Researcher: The target is an Lsr2 dimerization domain-containing protein from Nonomuraea. How can a nanobody grip a surface of strands and helices that mixes charged side chains with small nonpolar ones?

The target sequence is: MLVVIETITDDFDGSEPASTVPVTYKGYSFEIDLSREREAELDQKMAPYITHGRRVTNPRSTASVTAQRRLAEAPKIRAWAKANGIAVNDFGFIRRDVVAAYRAAIEAA

The starting nanobody is: QVQLQESGGGLVQAGGSLRLSCAASGSISSDAIWTWYRQAPGKQREWVATMVPGYPVLYASSVEGRFTLSRDNAKNTVYLQMNSLKPEDTAVYYCNLDQDGTKYWGQGTQVTVSS

Predicted structure:
């Protein structure tokens, strides 16, 4: 029996183990895989702003799984969008609404 | 816990119009994603339209230009305005709400377009 074990590594230096950290900053939403040390570093830098900021009570919950799935799906999403007359860039980031519509469409099948 | 109720289906002649409603009860996030599907007898369920907050509505090519999806935030309700209806639009229409990874479904409303 083949068992596949996937290990998350730090996106800066490849250190393991690492955890996927969702980040939203000034309208940019992304994920980054950070070692425990780097995550702690980020937490320390963010702490003053979190402490003094006003919390927004509408958090998002699916960032890391969504990002990996989106990368694997990109060629299929672009083909599907083209078949439906939906504009999509040829390279790079695919808009969130296009990804959501694609996933809704394949779940219909 | 969210519950969805579709309404507004019925029998209409080809070329006619119909407006479907999907009303949600419970706590609805402003980030929720609304989708309409349809399923004709003996066929697989078909995607019709998806509304992602902050983006234009996306439509299946078969309905683009004839159907319009809109939202009334005050009532937690979305509407599917269906114009220039064709017999091939005959189906049970389902509303779906996706919020925070949880998908909610209505029971469906029948639309029948006679030739």
């Amino acid at each position: 029996m083949l068992v596949v074990i996937e290990t998350i590594t730090d996106d800066f230096d490849g250190s393991e183990p690492a955890s996927t950290v969702p980040v939203t900053y000034k309208g940019y939403s992304f994920e980054i895989d950070l070692s425990r040390e780097r995550e702690a570093e980020l937490d320390q830098k963010m702490a003053p702003y979190i402490t003094h900021g006003r919390r927004v009570t509408n958090p998002r919950s699916t960032a890391s799984v969504t990002a990996q799935r989106r990368l694997a799906e990109a060629p299929k999403i672009r083909a599907w969008a083209k078949a439906n007359g939906i504009a999509v860039n040829d390279f790079g980031f695919i808009r969130r609404d296009v990804v959501a519509a694609y996933r809704a469409a394949i779940e219909a099948a | 816990q969210v519950q969805l109720q579709e309404s507004g289906g019925g029998l209409v002649q080809a070329g006619g119009s119909l407006r479907l409603s999907c009303a949600a009860s419970g706590s609805i996030s402003s980030d929720a994603i609304w989708t309409w599907y349809r399923q004709a007898p003996g066929k697989q369920r078909e995607w019709v339209a998806t509304m992602v907050p902050g983006y234009p509505v996306l439509y299946a090519s078969s309905v683009e230009g004839r159907f319009t999806l809109s939202r009334d935030n005050a009532k937690n309700t979305v509407y599917l305005q269906m114009n220039s209806l064709k017999p091939e639009d005959t189906a049970v229409y389902y509303c779906n709400l996706d919020q925070d990874g949880t998908k909610y479904w209505g029971q469906g409303t029948q639309v029948t377009v006679s030739s």

Modeller: Every structure and outcome here is predicted, and none rests on binding measurements. Numbering runs sequentially along each chain, without an antibody scheme. Each variant is compared with the baseline, the best design so far.

Researcher: What does p.Asp100Lys do in the binder's CDR3?

Modeller: The starting design has no reliable pose, so Asp100 has no assignable contacts. The variant is a better predicted binder and becomes the baseline. Lys100 forms a salt bridge with target Glu6, suggesting that positive charge suits this acidic spot.

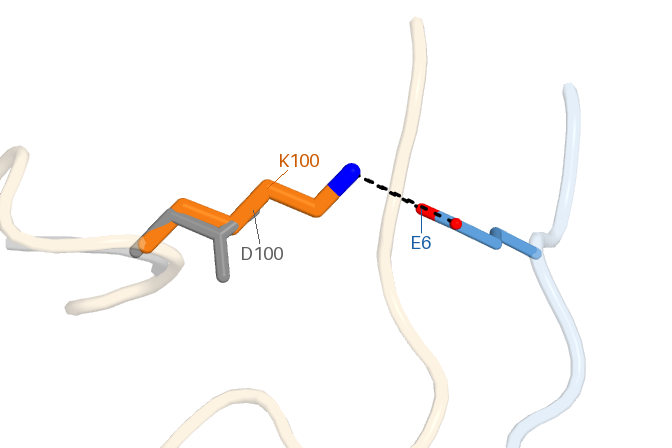
p.Asp100Lys by target Glu6, with the old binder overlaid on the new pose: old side chain gray, new orange, target residues blue. Here and below, any dashes link polar atoms that lie close in one sampled model; the description keeps to bonds found in a majority of the models.

Researcher: And p.Asp31Lys in CDR1, where the aspartate rests against target Ile8 and Ser19?

Modeller: That gives a poorer predicted binder, with no dependable pose. Lysine may be too long here, or wrongly charged.

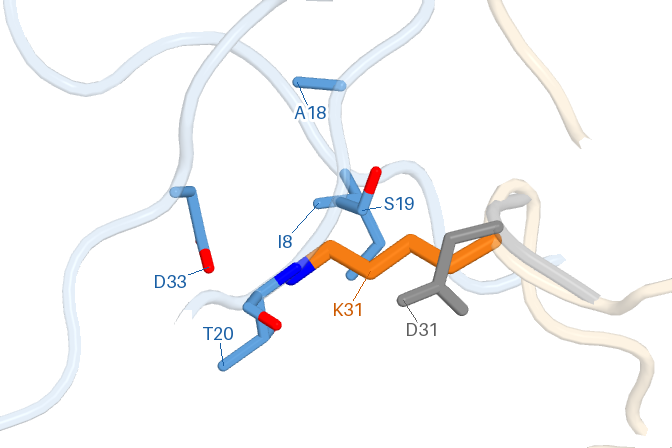
p.Asp31Lys overlaid on the earlier pose, near target Ile8, Ser19 and Thr20.

Researcher: Gly26 in CDR1 makes backbone-to-backbone hydrogen bonds with target Leu2 and Val4. What about p.Gly26Asp?

Modeller: It is a poorer predicted binder, and its placement is uncertain. The pairing may need glycine's flexibility or small size.

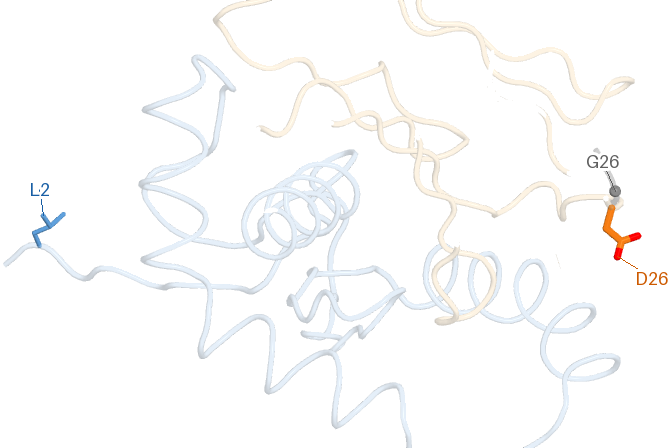
p.Gly26Asp beside target Leu2.

Researcher: In CDR2, Thr50 sits against Ala101 on a target helix. How does p.Thr50Leu fare?

Modeller: It is a far poorer predicted binder, lacking a credible pose. Leucine branches farther from the backbone than threonine and may crowd the helix.

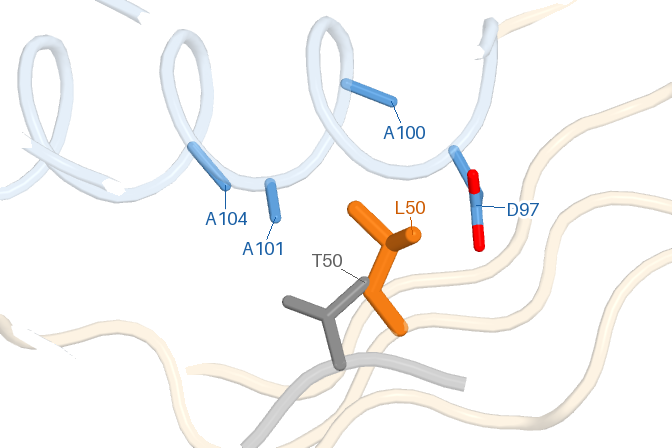
p.Thr50Leu near target Ala100, Ala101 and Ala104.

Researcher: And p.Thr50Met, at that same contact with target Ala101?

Modeller: Again a far poorer predicted binder results, with no settled pose. Methionine is flexible, but perhaps reaches too far.

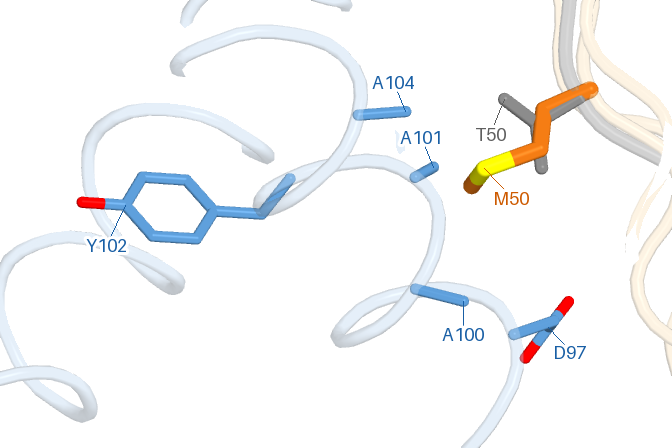
p.Thr50Met overlaid on the earlier pose, near target Ala100 and Ala101.

Researcher: Tyr55 in CDR2 lies against target Arg36, Arg95, Arg96 and Asp97, and hydrogen-bonds to Glu39. What does p.Tyr55Leu do?

Modeller: The variant is a far poorer predicted binder and cannot be placed reliably. Leucine lacks both the hydroxyl and the flat ring, which probably suits the arginines.

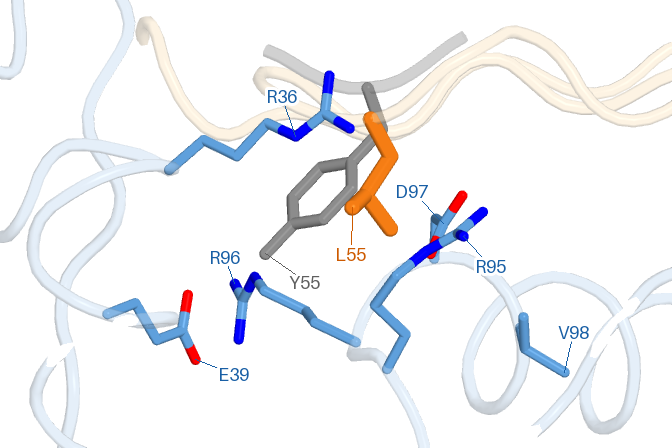
p.Tyr55Leu overlaid on the earlier pose, among target Arg36, Glu39, Arg95 and Arg96.

Researcher: Ile33 in CDR1 only grazes target Ala100. What about p.Ile33Tyr?

Modeller: This is a better predicted binder, and the baseline takes it on. Tyr33 lies against target Arg96 and Ala100 and hydrogen-bonds to Arg96. It seems to span a gap that isoleucine leaves open.

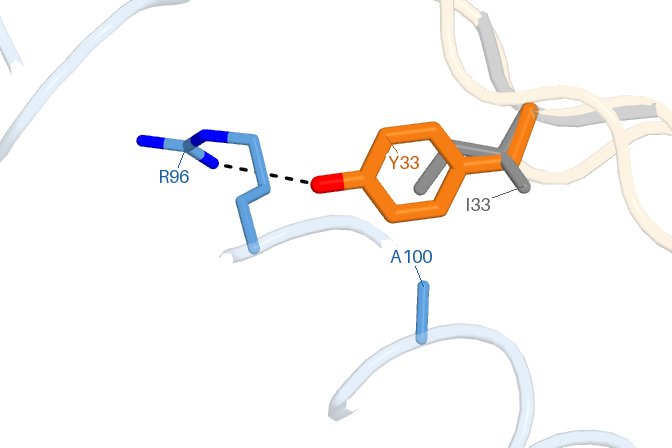
p.Ile33Tyr with target Arg96 and Ala100.

Researcher: How does p.Tyr55Glu fare, given the tyrosine's contacts with target Arg36, Arg95, Arg96 and Asp97?

Modeller: It makes a far poorer predicted binder, without a trustworthy pose. Negative charge apparently cannot replace the ring despite the arginines, and target Glu39 and Asp97 may repel it.

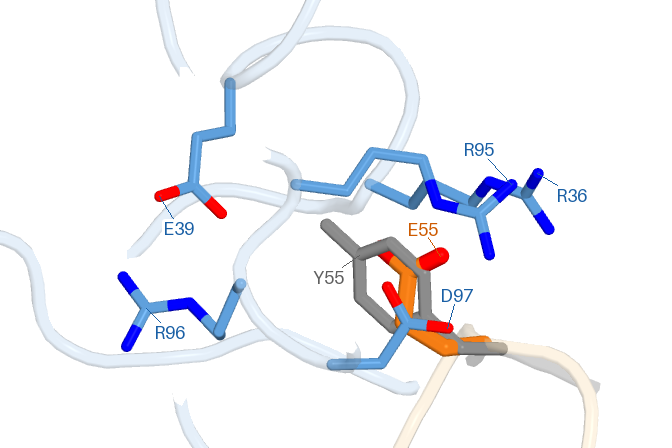
p.Tyr55Glu overlaid on the earlier pose, among target Arg36, Glu39, Arg96 and Asp97.

Researcher: Ser29 in CDR1 just brushes target Glu6 and Ile8. What does p.Ser29Arg do?

Modeller: A far better predicted binder emerges and becomes the baseline. Arg29 lies along both residues, forms a salt bridge with target Glu6 and hydrogen-bonds to target Thr20. Binder Lys100 gains a salt bridge with target Glu31, while Ser30 and Pro53 lose contact with target Thr7 and Pro17, respectively. Arginine's long stem and charged tip probably suit this mixed nonpolar and acidic patch.

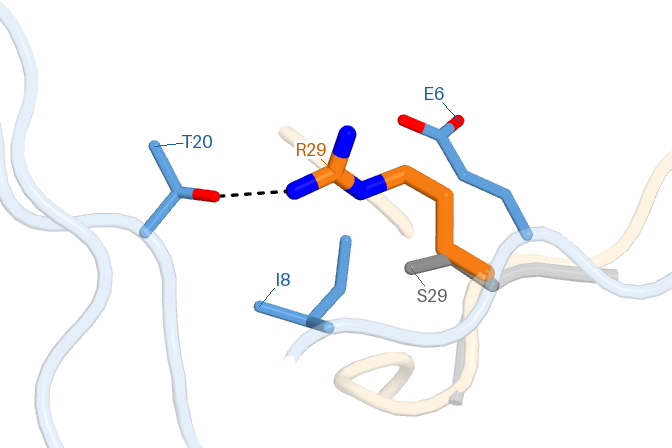
p.Ser29Arg with target Glu6, Ile8 and Thr20.

Researcher: Ile28 in CDR1 pairs its backbone with target Val4 and Glu6 and touches Ile5. What about p.Ile28Leu?

Modeller: It is a comparable predicted binder, so the baseline stays. Leu28 keeps those contacts, though binder Arg29 no longer rests against target Glu6. The backbone bonds plausibly matter more than the side chain's shape.

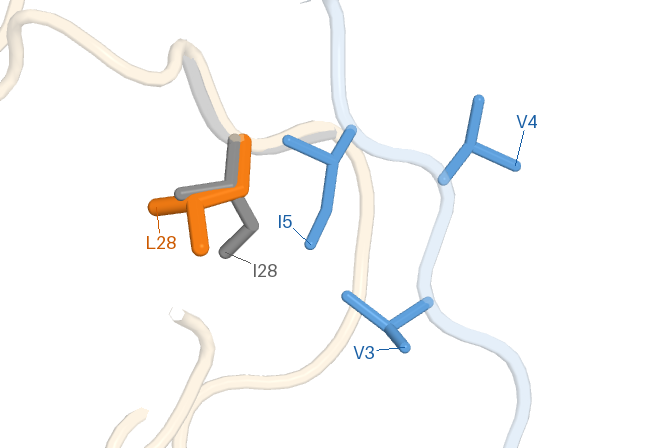
p.Ile28Leu along target Val3, Val4 and Ile5.

Researcher: And p.Ile28Val, on that same stretch from target Val4 to Glu6?

Modeller: Neither a better nor a poorer predicted binder results. Valine keeps the pairing and the contact with target Ile5, so a smaller aliphatic group seems sufficient.

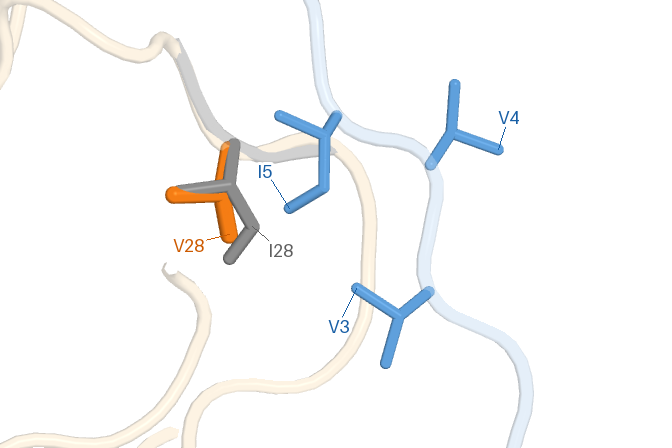
p.Ile28Val along target Val3, Val4 and Ile5.

Researcher: Binder Asp31 now hydrogen-bonds to the backbone of target Thr20, besides touching Ile8 and Ser19. What does p.Asp31Gly do?

Modeller: It yields a poorer predicted binder. Gly31 holds no stable contact, and binder Lys100 loses its bridge to target Glu31, although Pro53 regains target Pro17. Aspartate probably helps anchor the loop.

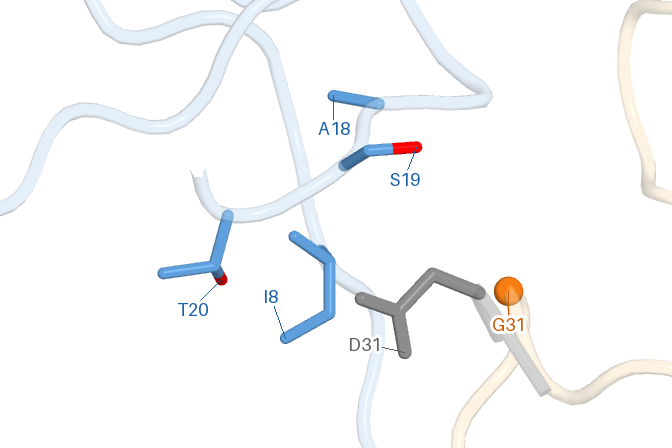
p.Asp31Gly near target Ile8, Ser19 and Thr20.

Researcher: What about p.Thr50Ile, where threonine meets target Ala101?

Modeller: As a predicted binder it is about level, and is not kept. Ile50 touches target Ala100 and Ala101, and Ser30 regains target Thr7, but binder Tyr37, Leu58 and Lys103 each lose an interaction. Isoleucine shares threonine's branching next to the backbone, which may explain why it is tolerated, though leucine and methionine are judged on an earlier baseline.

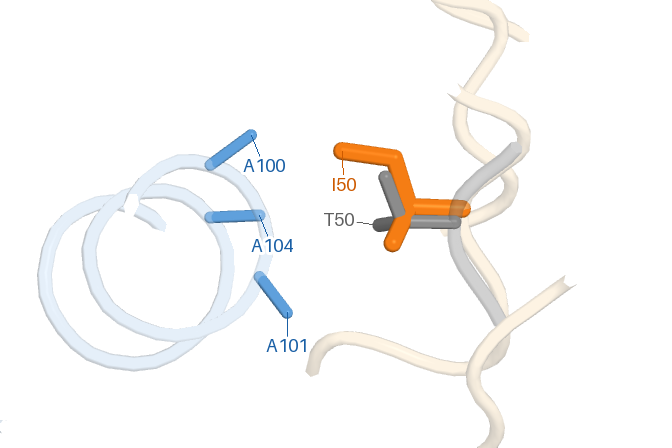
p.Thr50Ile near target Ala100, Ala101 and Ala104.

Researcher: And p.Asp31His, replacing the aspartate that contacts target Ile8, Ser19 and Thr20?

Modeller: The variant is a poorer predicted binder. His31 keeps only target Ile8. Binder Arg29 loses its bond to target Thr20 and Lys100 its bridge to target Glu31, while Pro53 regains target Pro17. Histidine apparently cannot reproduce aspartate's compact hydrogen-bonding geometry.

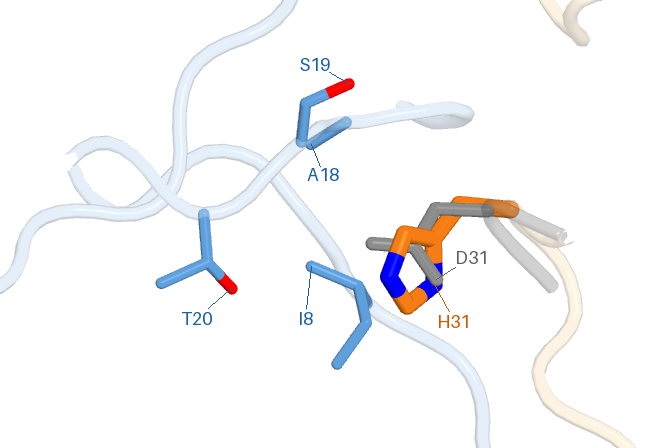
p.Asp31His near target Ile8, Ser19 and Thr20.

Researcher: Val52 in CDR2 rests on target Arg96 and Asp97. How does p.Val52Phe fare?

Modeller: It is a poorer predicted binder. Phe52 adds target Ala100, and new contacts appear at binder Ser30 and Ser61. However, Tyr33 loses its hold on target Arg96, and Lys75 its salt bridge with target Glu16. The ring may compete with Tyr33 for space.

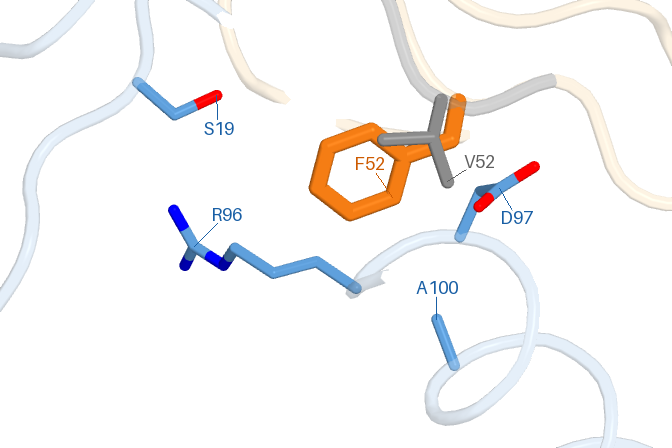
p.Val52Phe near target Arg96, Asp97 and Ala100.

Researcher: What does p.Tyr55Ala do, where tyrosine meets the target's three arginines, Asp97 and Glu39?

Modeller: A far poorer predicted binder results. Ala55 touches only target Asp97, and binder Val52 loses target Arg96. Together with leucine and glutamate, this suggests the site needs a large ring, though no variant separates ring from hydroxyl.

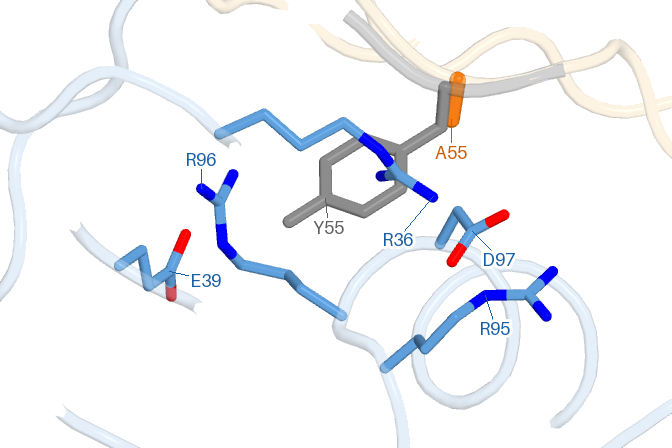
p.Tyr55Ala among target Arg36, Glu39, Arg95, Arg96 and Asp97.

Researcher: Ser30 in CDR1 pairs its backbone with target Glu6 and hydrogen-bonds to the backbone of Ile8. What about p.Ser30Asn?

Modeller: It is an equivalent predicted binder, leaving the baseline unchanged. Asn30 keeps both bonds, touches target Thr7 and Ile8, and hydrogen-bonds to Glu16. Binder Pro53 regains target Pro17, but Asp31 loses target Ser19 and Thr20, and Lys100 loses target Glu31. Gains and losses seem to cancel.

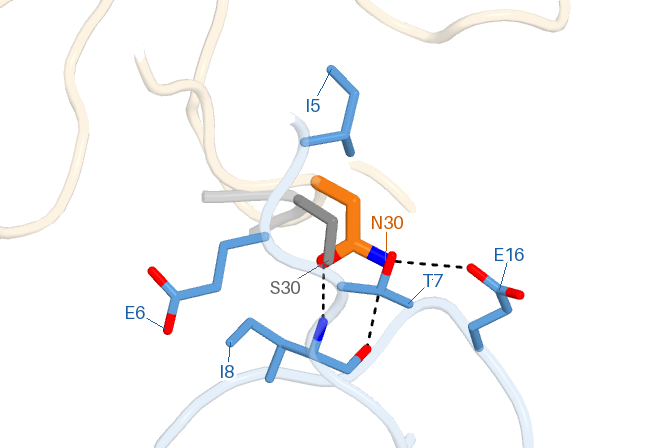
p.Ser30Asn near target Glu6, Thr7, Ile8 and Glu16.

Researcher: Leu58 in CDR2 contacts target Ile86, Asp97, Val98 and Ala101. What does p.Leu58Val do?

Modeller: It gives much the same predicted binder and is not carried forward. Val58 loses target Val98, while binder Thr50 picks up target Ala100, perhaps compensating.

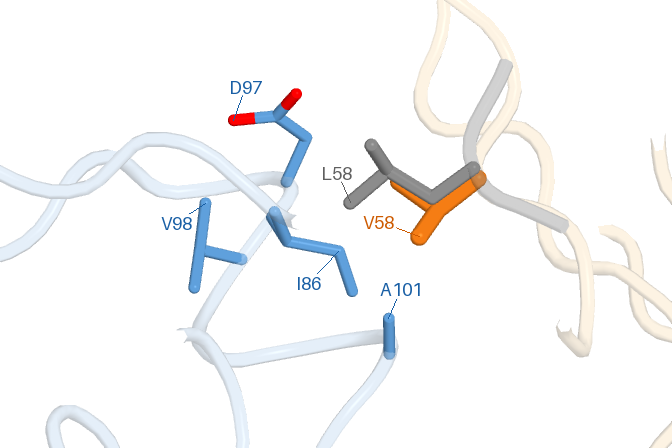
p.Leu58Val with target Ile86, Asp97, Val98 and Ala101.

Researcher: How does p.Asp31Lys fare on this baseline, where aspartate touches target Ile8 and Ser19 and bonds to Thr20?

Modeller: Here it is a far poorer predicted binder, with no reliable pose. Like glycine and histidine, lysine presumably cannot supply aspartate's short, negatively charged anchor.

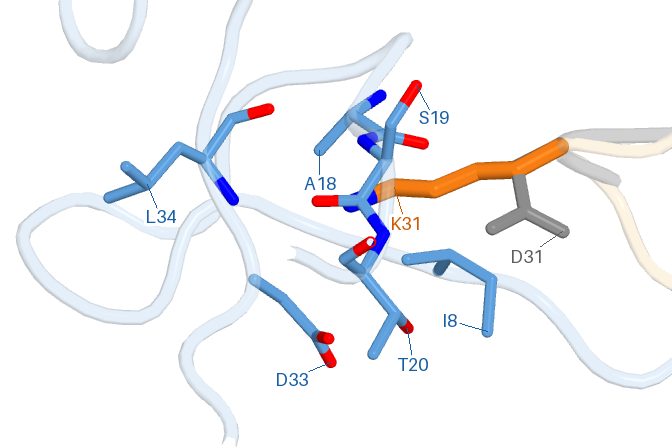
p.Asp31Lys overlaid on the earlier pose, near target Ile8, Ser19 and Thr20.

Researcher: Which design is best overall?

Modeller: The one carrying p.Ser29Arg, p.Ile33Tyr and p.Asp100Lys. It is a far better predicted binder than the start, with a confidently modelled interface.

Its sequence is: QVQLQESGGGLVQAGGSLRLSCAASGSIRSDAYWTWYRQAPGKQREWVATMVPGYPVLYASSVEGRFTLSRDNAKNTVYLQMNSLKPEDTAVYYCNLDQKGTKYWGQGTQVTVSS

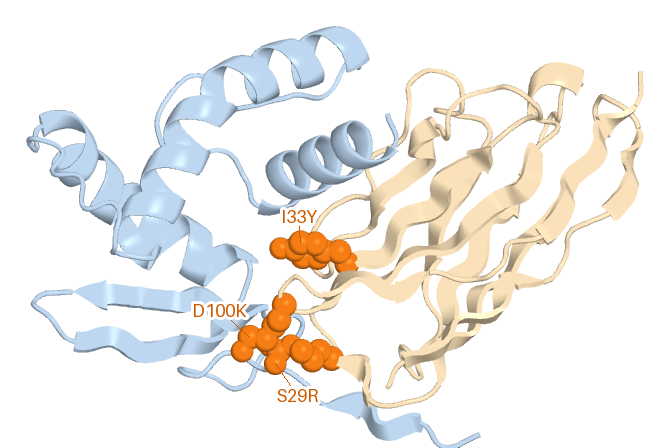
The final complex, target pale blue and binder pale orange, with side chains that differ from the start as orange spheres.

Researcher: So what does this target want from a binder?

Modeller: The predictions favor a CDR1 that pairs with the target's N-terminal strand through the backbone of binder Gly26, Ile28 and Ser30. They favor positive side chains facing target glutamates, Arg29 at Glu6 and Lys100 at Glu31, and a short Asp31 bonded to target Thr20. Binder Tyr33 suits target Arg96, Tyr55 suits the arginine cluster, and compact residues suit positions 50 and 52. Framework Tyr37 and Trp47 cover the target's alanine-rich helix, while binder Lys75 and Lys103 pair with target Glu16 and Glu107, though no variant edits these four.

Conservative swaps at binder positions 28, 30 and 58 change little. The predictions argue against aspartate at 26, leucine or methionine at 50, phenylalanine at 52, and giving up Asp31 or Tyr55.